Designing a minibinder against an NlpC/P60 domain-containing protein from Bacillota

The target sequence, which may be a single domain of the protein: MDQNEYKEKIETLIKKFKNVPFVHNGRSLEKGVDCLGFVVLFYKEFGIEVPDNDGKPIEKNWFKKDPERYIRGIQSLGKKAVSINELQPLDLVYFAISHNIITHTGIMIDNKRFVHMSPKSGFLVSKLERHWKRRFRGGIRLI

The starting binder, 75 residues long: QIELDDDDVEVIRMAIQFDLEQAGEPSARTVAEVAGISEEAARSFLRYVRRHGYENAPEVLREMLADPEAWRRRQ

Here is the predicted structure of the unmutated complex.
Amino acid sequence: MDQNEYKEKIETLIKKFKNVPFVHNGRSLEKGVDCLGFVVLFYKEFGIEVPDNDGKPIEKNWFKKDPERYIRGIQSLGKKAVSINELQPLDLVYFAISHNIITHTGIMIDNKRFVHMSPKSGFLVSKLERHWKRRFRGGIRLI
Amino acid sequence: QIELDDDDVEVIRMAIQFDLEQAGEPSARTVAEVAGISEEAARSFLRYVRRHGYENAPEVLREMLADPEAWRRRQ
Repeated sequence: MDQNEYKEKIETLIKKFKNVPFVHNGRSLEKGVDCLGFVVLFYKEFGIEVPDNDGKPIEKNWFKKDPERYIRGIQSLGKKAVSINELQPLDLVYFAISHNIITHTGIMIDNKRFVHMSPKSGFLVSKLERHWKRRFRGGIRLI
Repeated sequence: QIELDDDDVEVIRMAIQFDLEQAGEPSARTVAEVAGISEEAARSFLRYVRRHGYENAPEVLREMLADPEAWRRRQ
């Protein structure tokens, strides 16, 4: 897939996900997705398989009991770590929102912006600057 | 003059949600850091939203910072 095909496909997928509701443990464009479900389904459109937490539901407060659970899943992908200055479209990015615990992920759509799912606001396009940049903890190249 | 953009609002929203779920209360330090205000001001804001509901807390903070005089008059 060349650069123009990636760009066009990303734009098509943004429109496709724009109105998908947030549903805890959701894995369906029709019914809704959560943060992981979004990542799984978005990458699937590019033929990229992302581990889906062995199919087991995630408790909402998992990070209190096992704060490293999320980062272990990311590290198990066995893919190249990417620094903030090397980010490219389709790189997975992850963040520590509060308490320096990795609790959130997104997918880069260019070298400055990423897409992600928020429980209240749904699908979002955000810039990797200011507070998101401060909370950025790493990137993973999956392609 | 402090203006919160949509990204600031979302960072604050997610932080409040996670802190409520994990600690039972939001972090004034986190709110202060994202909004660029003192921890004292963040505590005052968090006292207000605890009484009035957390649902729209980031939007309330955005309004408060956009017009501090109007906010003080409501106190």

The binder meets the site mainly through its first helix. Near the start of that helix, binder D5 and D8 form salt bridges with target R130. Further along, binder E10 hydrogen-bonds to target S118 and S121, while binder V11 and M14 rest against target W132 and its neighbours. Toward the far end, binder F18 and Q22 lie against target F63, and binder D19 hydrogen-bonds to the target loop carrying S98 and H99. From the second helix, binder E33 pairs with target R134 and R135.

All structures and binding outcomes described here come from computation, and none has been measured. Each variant is built on the current lead, the best design so far, which at first is the starting binder.

1. The binder mutation A15M leaves predicted affinity about the same. A15, in the first helix, only grazes target I97, and methionine does no more than brush target I97 and S98. A longer hydrophobic side chain generally helps when it can be buried, and this one seems to find little to settle against. The mutation is not kept.

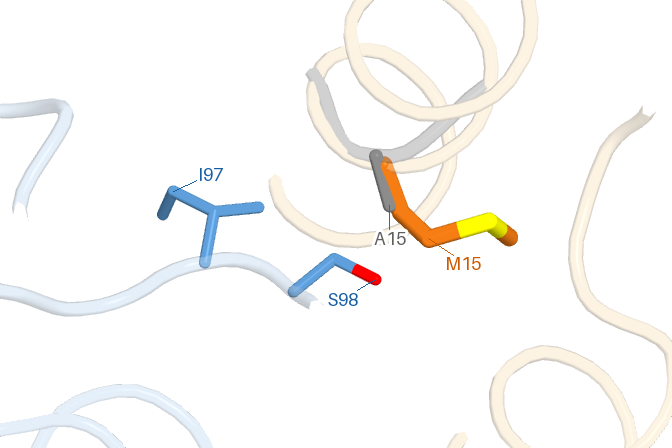
Binder mutation A15M beside target I97 and S98, with the old side chain in gray, the new one in orange and target residues in blue. Only one of the repeated predictions is pictured each time, with dashes for its possible hydrogen bonds; the text counts only contacts that most of the models share.

2. With D19S, predicted affinity falls. The aspartate in the first helix hydrogen-bonds to target S98 and H99, whereas the serine variant cannot be placed reliably on the target. Serine is shorter and uncharged, so it probably cannot stand in for the carboxylate at this loop. The current lead retains D19.

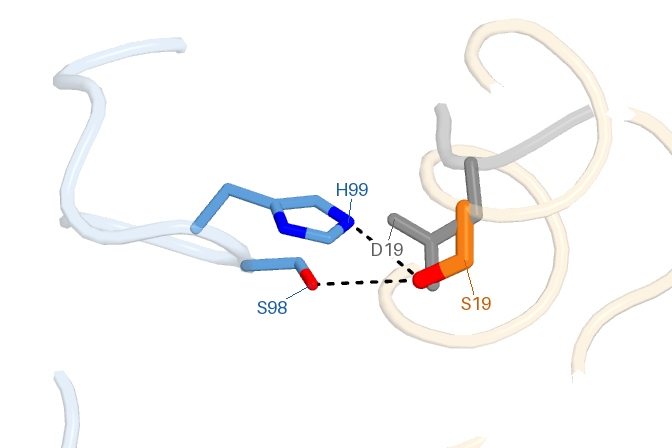
Binder mutation D19S with target S98 and H99.

3. E55D makes essentially no difference to predicted affinity. Either acid at this binder loop position forms a salt bridge with target K120, suggesting that the flexible lysine can accommodate a shorter partner. Binder Q22 also gains a hydrogen bond to the backbone of target F63, without evident benefit. The starting binder remains the current lead.

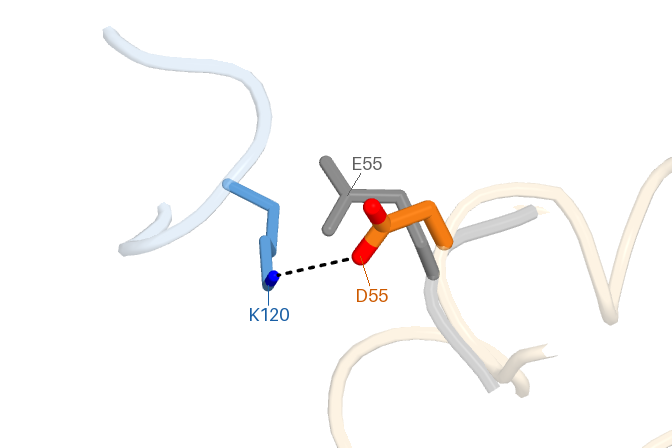
Binder mutation E55D with target K120.

4. R13Q and F18Y together are predicted to weaken binding. In the current lead's first helix, R13 lies along target K120 and F18 sits against target F63 and T103. The variant shortens and neutralizes one side chain and adds a hydroxyl to the other, but it yields no dependable structure of the complex to show which change matters. The pair is dropped.

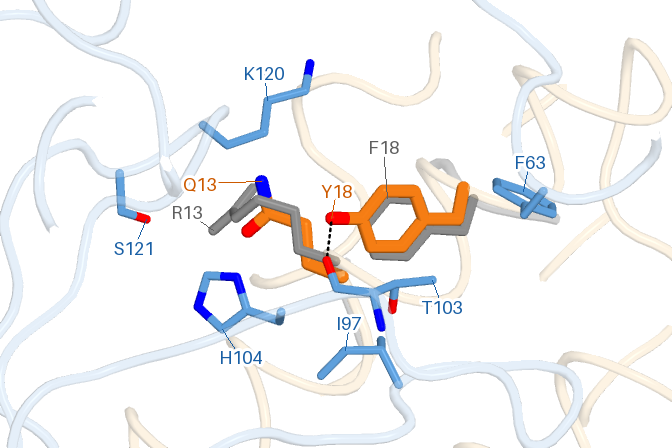
Binder mutations R13Q and F18Y among target F63, I97, T103, H104, K120 and S121.

5. Q22H is predicted to strengthen binding. At the far end of the first helix, both glutamine and histidine lean on target F63. A flat, rigid imidazole may fit against a phenyl ring better than a flexible amide does, although the unchanged partner leaves the cause uncertain. This variant becomes the current lead.

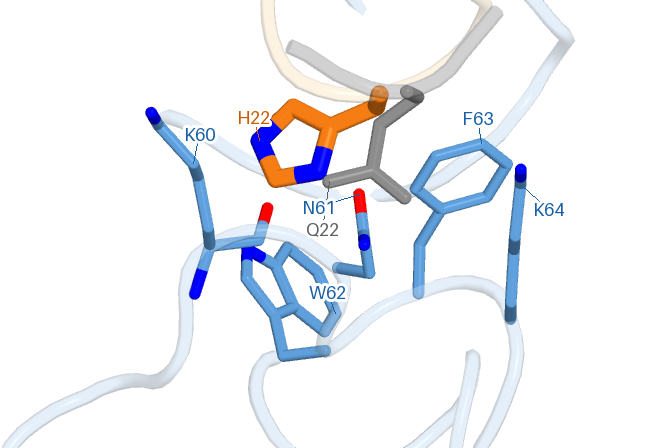
Binder mutation Q22H near target K60, N61, W62, F63 and K64.

6. When E10W is combined with D19N, predicted affinity falls sharply. Binder E10 hydrogen-bonds to target S118 and S121 and touches target L124, while binder D19 holds target S98 and H99. No clear binding arrangement emerges for the variant. A bulky indole is plausibly a poor match for the serine hydroxyls, and asparagine removes the charge at position 19, so either could contribute. Neither is kept.

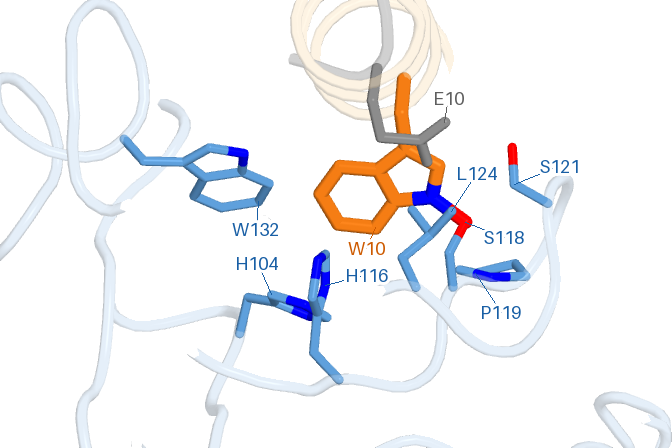
Binder mutation E10W amid target residues including S118, S121, L124 and W132.

7. Predicted affinity is far lower with L20P. Binder L20 has no lasting contact with the target, yet the proline variant cannot be docked with confidence. Proline lacks the backbone NH that a helix uses for hydrogen bonding, so it probably distorts the first helix next to the interface residues F18 and D19. The current lead is unchanged.

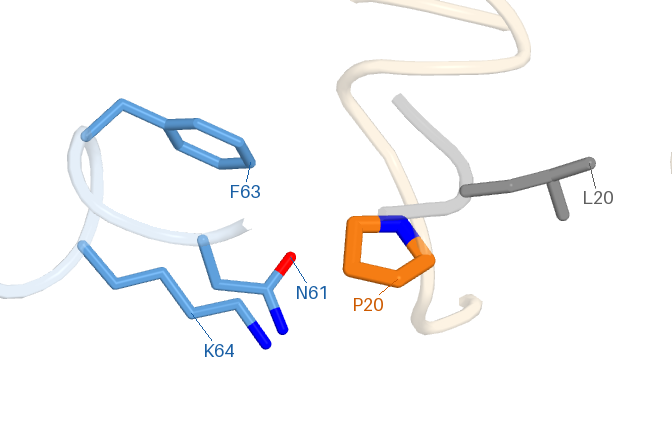
Binder mutation L20P with target N61, F63 and K64.

8. M14L with D19Y is predicted to diminish binding greatly. Binder M14 nestles among target I97, H104 and W132, and binder D19 bonds to target S98 and H99; the variant's placement is uncertain. Branched leucine may fit less well than pliable methionine, and tyrosine puts a large ring where a small acid sat. Their effects cannot be separated, and both are discarded.

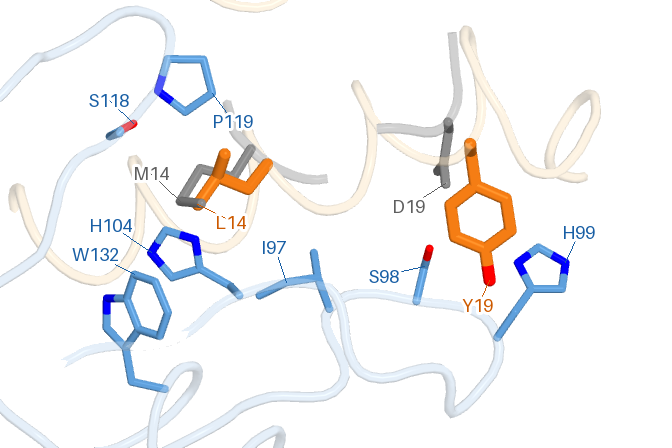
Binder mutations M14L and D19Y with target residues including I97, S98, H99, H104 and W132.

9. The variant carrying D7N and E10K has much lower predicted affinity. Binder D7 hydrogen-bonds to target S126 and the backbone of target K127, and rests on target W132. Binder E10 engages target S118 and S121. The new contacts cannot be read reliably, but neutralizing one acid and reversing the charge of another is probably unfavorable on a surface rich in lysine and arginine. Both acids stay.

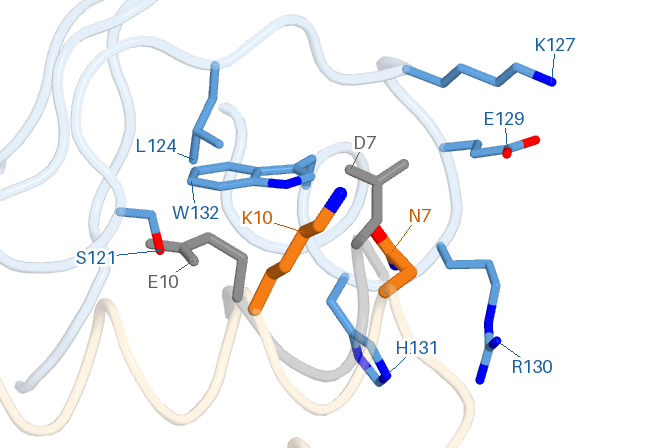
Binder mutations D7N and E10K with target residues including S121, L124, K127, R130 and W132.

10. With I12V, predicted affinity falls steeply. Binder I12 belongs to the first helix but makes no consistent target contact, and the valine variant has no well-defined position on the target. The contacts do not explain so large a response to losing one carbon. Isoleucine may support the binder's own fold, and the current lead keeps it.

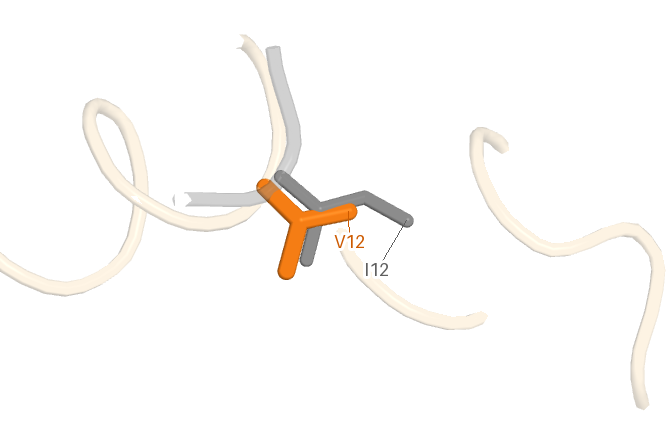
Binder mutation I12V, with no target residue near enough to be drawn.

11. D7S and E33Q are together predicted to weaken binding severely. Binder D7 engages target S126, K127 and W132, while E33 in the second helix forms salt bridges with target R134 and R135. The variant gives no trustworthy complex. Both replacements are polar but neutral, which suggests that charge matters at one or both positions. Neither is carried forward.

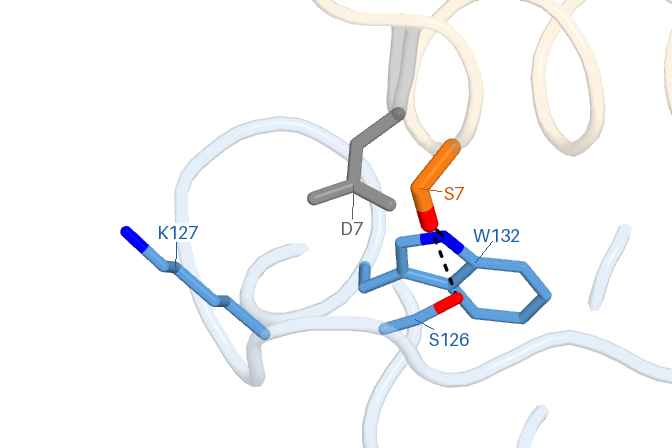
Binder mutation D7S with target S126, K127 and W132.

12. E10P gives a far lower predicted affinity. Proline cannot reproduce the glutamate's hydrogen bonds to target S118 and S121, and it may also bend the first helix. With no reliable bound structure, side-chain and backbone effects cannot be told apart. E10 is retained.

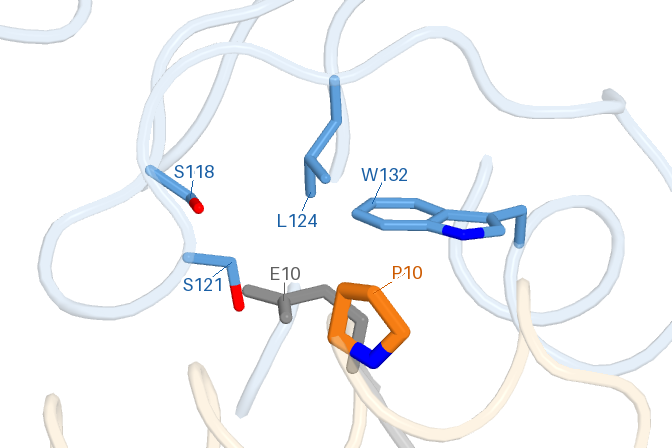
Binder mutation E10P with target S118, S121, L124 and W132.

13. Pairing V11G with F18K is predicted to diminish binding drastically. Binder V11 fits against target H131, W132 and R135, and in the current lead F18 touches target F63, S98, H99, I101 and T103. Where the variant sits is unresolved. Glycine removes a packing side chain and tends to loosen helices, while lysine brings charge into a partly hydrophobic patch. Either could be costly, and the pair is set aside.

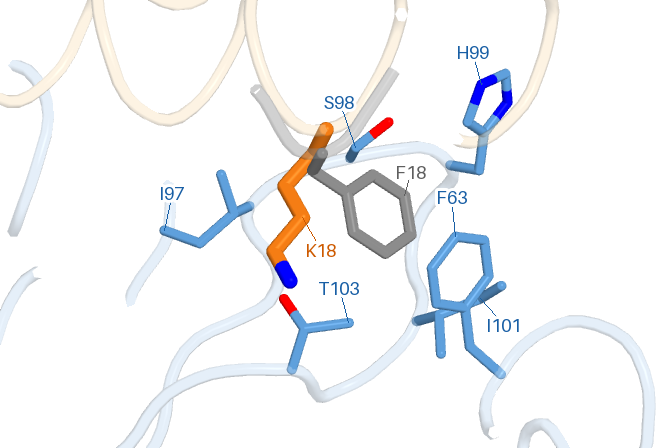
Binder mutation F18K among target F63, I97, S98, H99, I101 and T103.

14. With Q17F and F18Y, predicted affinity rises. Binder Q17 has no stable partner, but phenylalanine reaches target P119, and aromatic rings often stack well on proline. Binder Y18 lies against target I97, T103 and H104 and hydrogen-bonds to that histidine. Elsewhere, binder T30 gains a hydrogen bond to target S98, while binder M14 loses touch with target I97. F18Y also appears in variant 4, with the opposite outcome, so its separate contribution is unknown. Both mutations enter the current lead.

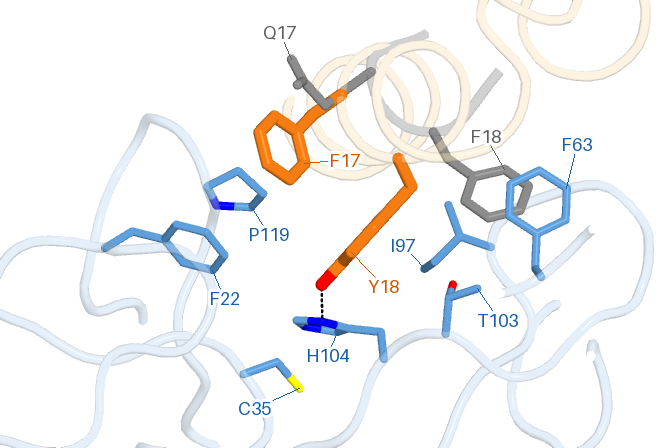
Binder mutations Q17F and F18Y with target residues including F22, F63, I97, T103, H104 and P119.

15. E21Q with E55D is predicted to boost binding. Binder E21, in the first helix, only skims target K60 and N61, whereas glutamine settles against target F63. Binder E55 has no persistent contact in the current lead; D55 just reaches target K120, and neighbouring binder N56 gains a hydrogen bond to that lysine. Meanwhile, binder D7 lets go of target S126 and K127. A neutral amide may suit the aromatic surface better than an acid, and the lack of effect from E55D alone points toward E21Q, though that comparison involves an earlier lead. Both mutations are carried forward.

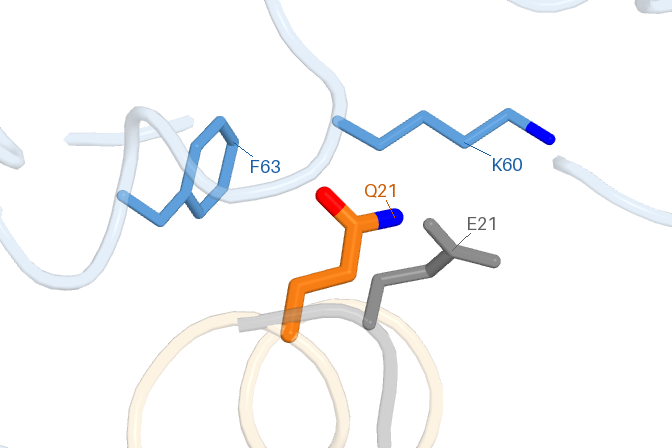
Binder mutation E21Q with target K60 and F63.

16. Predicted affinity is much lower with F17S and R29E. Binder F17 covers target F22 and P119, and serine keeps neither contact. Position 29, in the second helix, has no regular target partner before or after. Binder M14 also loses target H116 and binder N56 loses target K120, although binder D7 regains target S126 and K127. Lost aromatic packing is a likely cause, but the charge reversal could act indirectly. The current lead stands.

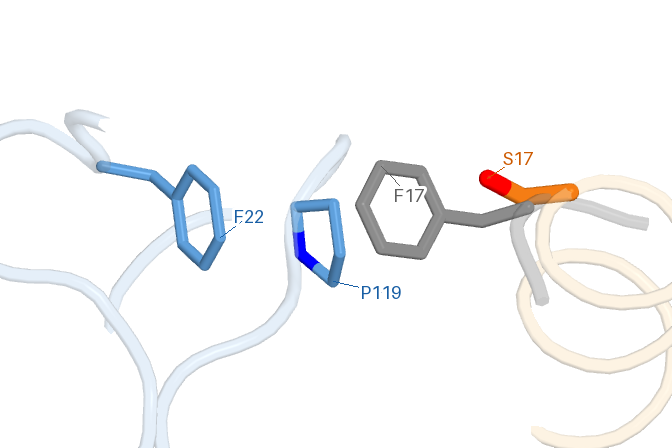
Binder mutation F17S with target F22 and P119.

17. L20P combined with N56D is predicted to weaken binding. The binder shifts on the target, bringing the previously unengaged position 20 against target W62, F63 and T103, while D56 lacks the asparagine's hydrogen bond to target K120. Binder R13 leaves target K120 and binder M14 leaves target H116. Binder D7 bonds to target S126, and binder D5 gains a salt bridge with target K127 but approaches the like-charged target E129. As in variant 7, proline may distort the helix, and the new contacts apparently do not compensate. Neither mutation is kept.

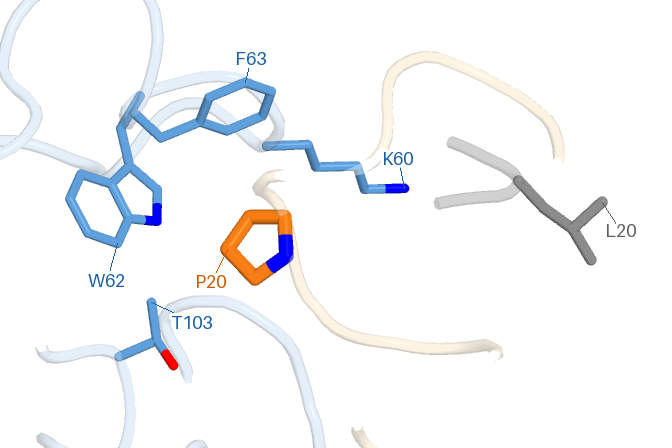
Binder mutation L20P, with the old binder laid onto the new pose, near target K60, W62, F63 and T103.

18. With D5I and D19N, predicted affinity falls a long way. Binder D5, in the opening loop, forms a salt bridge with target R130, and binder D19 hydrogen-bonds to target S98. The variant has no convincing placement. Isoleucine cannot pair with arginine's charge, and asparagine is a weaker hydrogen-bond acceptor than aspartate, so both may play a part. The current lead keeps its aspartates.

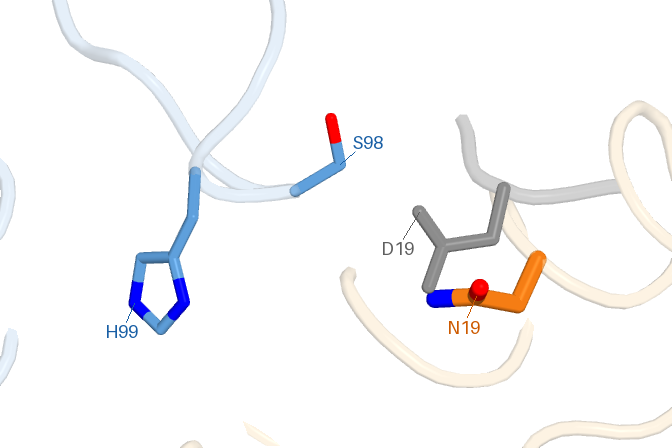
Binder mutation D19N with target S98 and H99.

19. N56I is predicted to diminish binding greatly. The loop asparagine hydrogen-bonds to target K120, while isoleucine finds no lasting partner. The effects extend to the first helix, where binder M14 loses target H116 and S118 and binder F17 loses target F22, even as binder D7 recovers target S126 and K127. N56 may therefore help seat the binder as well as supply its own bond. The mutation is not adopted.

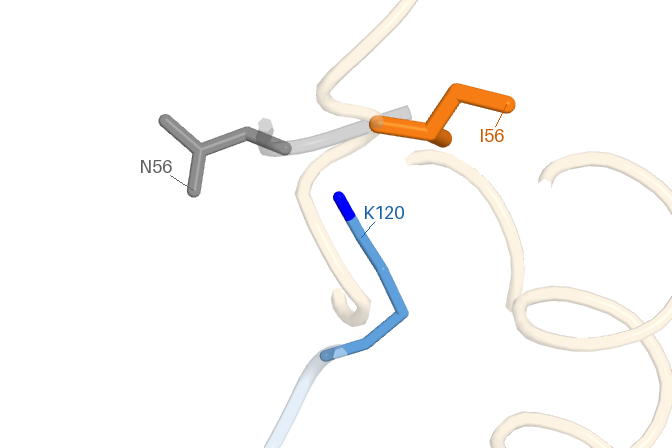
Binder mutation N56I with target K120.

The best design overall is variant 15, which carries Q17F, F18Y, E21Q, Q22H and E55D. Its predicted affinity is far higher than that of the starting binder, and its interface is modelled with confidence.

The final sequence: QIELDDDDVEVIRMAIFYDLQHAGEPSARTVAEVAGISEEAARSFLRYVRRHGYDNAPEVLREMLADPEAWRRRQ

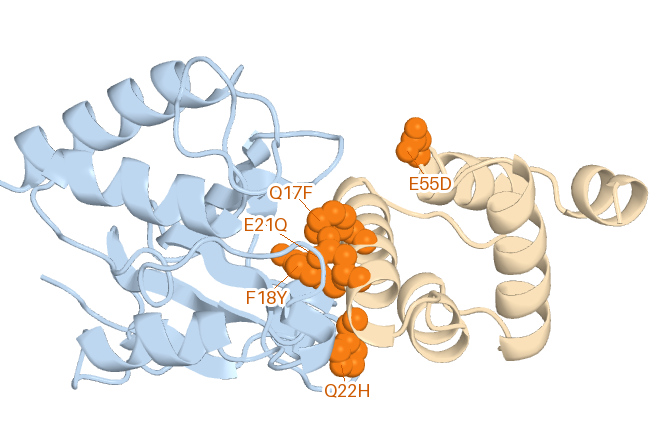
The whole final complex, with the target in pale blue, the binder in pale orange and the side chains that differ from the start as orange spheres.

Against this target, the predictions favor an intact first helix with a hydrophobic and aromatic face. Binder V11 and M14 supply nonpolar packing around target W132, and F17 lays a ring against target F22 and P119. Binder Y18 combines aromatic packing with hydrogen bonds to target H104 and the backbone of target T103. Binder Q21 and H22 present flat polar groups to target F63, with H22 also reaching target P67 and I101. Of these choices, only histidine at position 22 is supported by a mutation made alone.

Around that face, the predictions favor acids and other hydrogen-bonding side chains. Binder D5 and D8 pair with target R130, and binder E33 with target R134 and R135. Binder E10 bonds to target S118 and S121, binder D19 and T30 to target S98, and binder N56 to target K120. Either acid seems acceptable at binder position 55, and the hydrogen bonds of binder D7 appear dispensable, since the best design lacks them.

The predictions argue against neutralizing or reversing the interface acids, putting proline in the first helix, exchanging its packing residues for tiny or charged ones, and replacing N56 with isoleucine. They also favor caution at binder positions with no target partner, such as I12, where even a conservative mutation can cost a great deal of predicted affinity.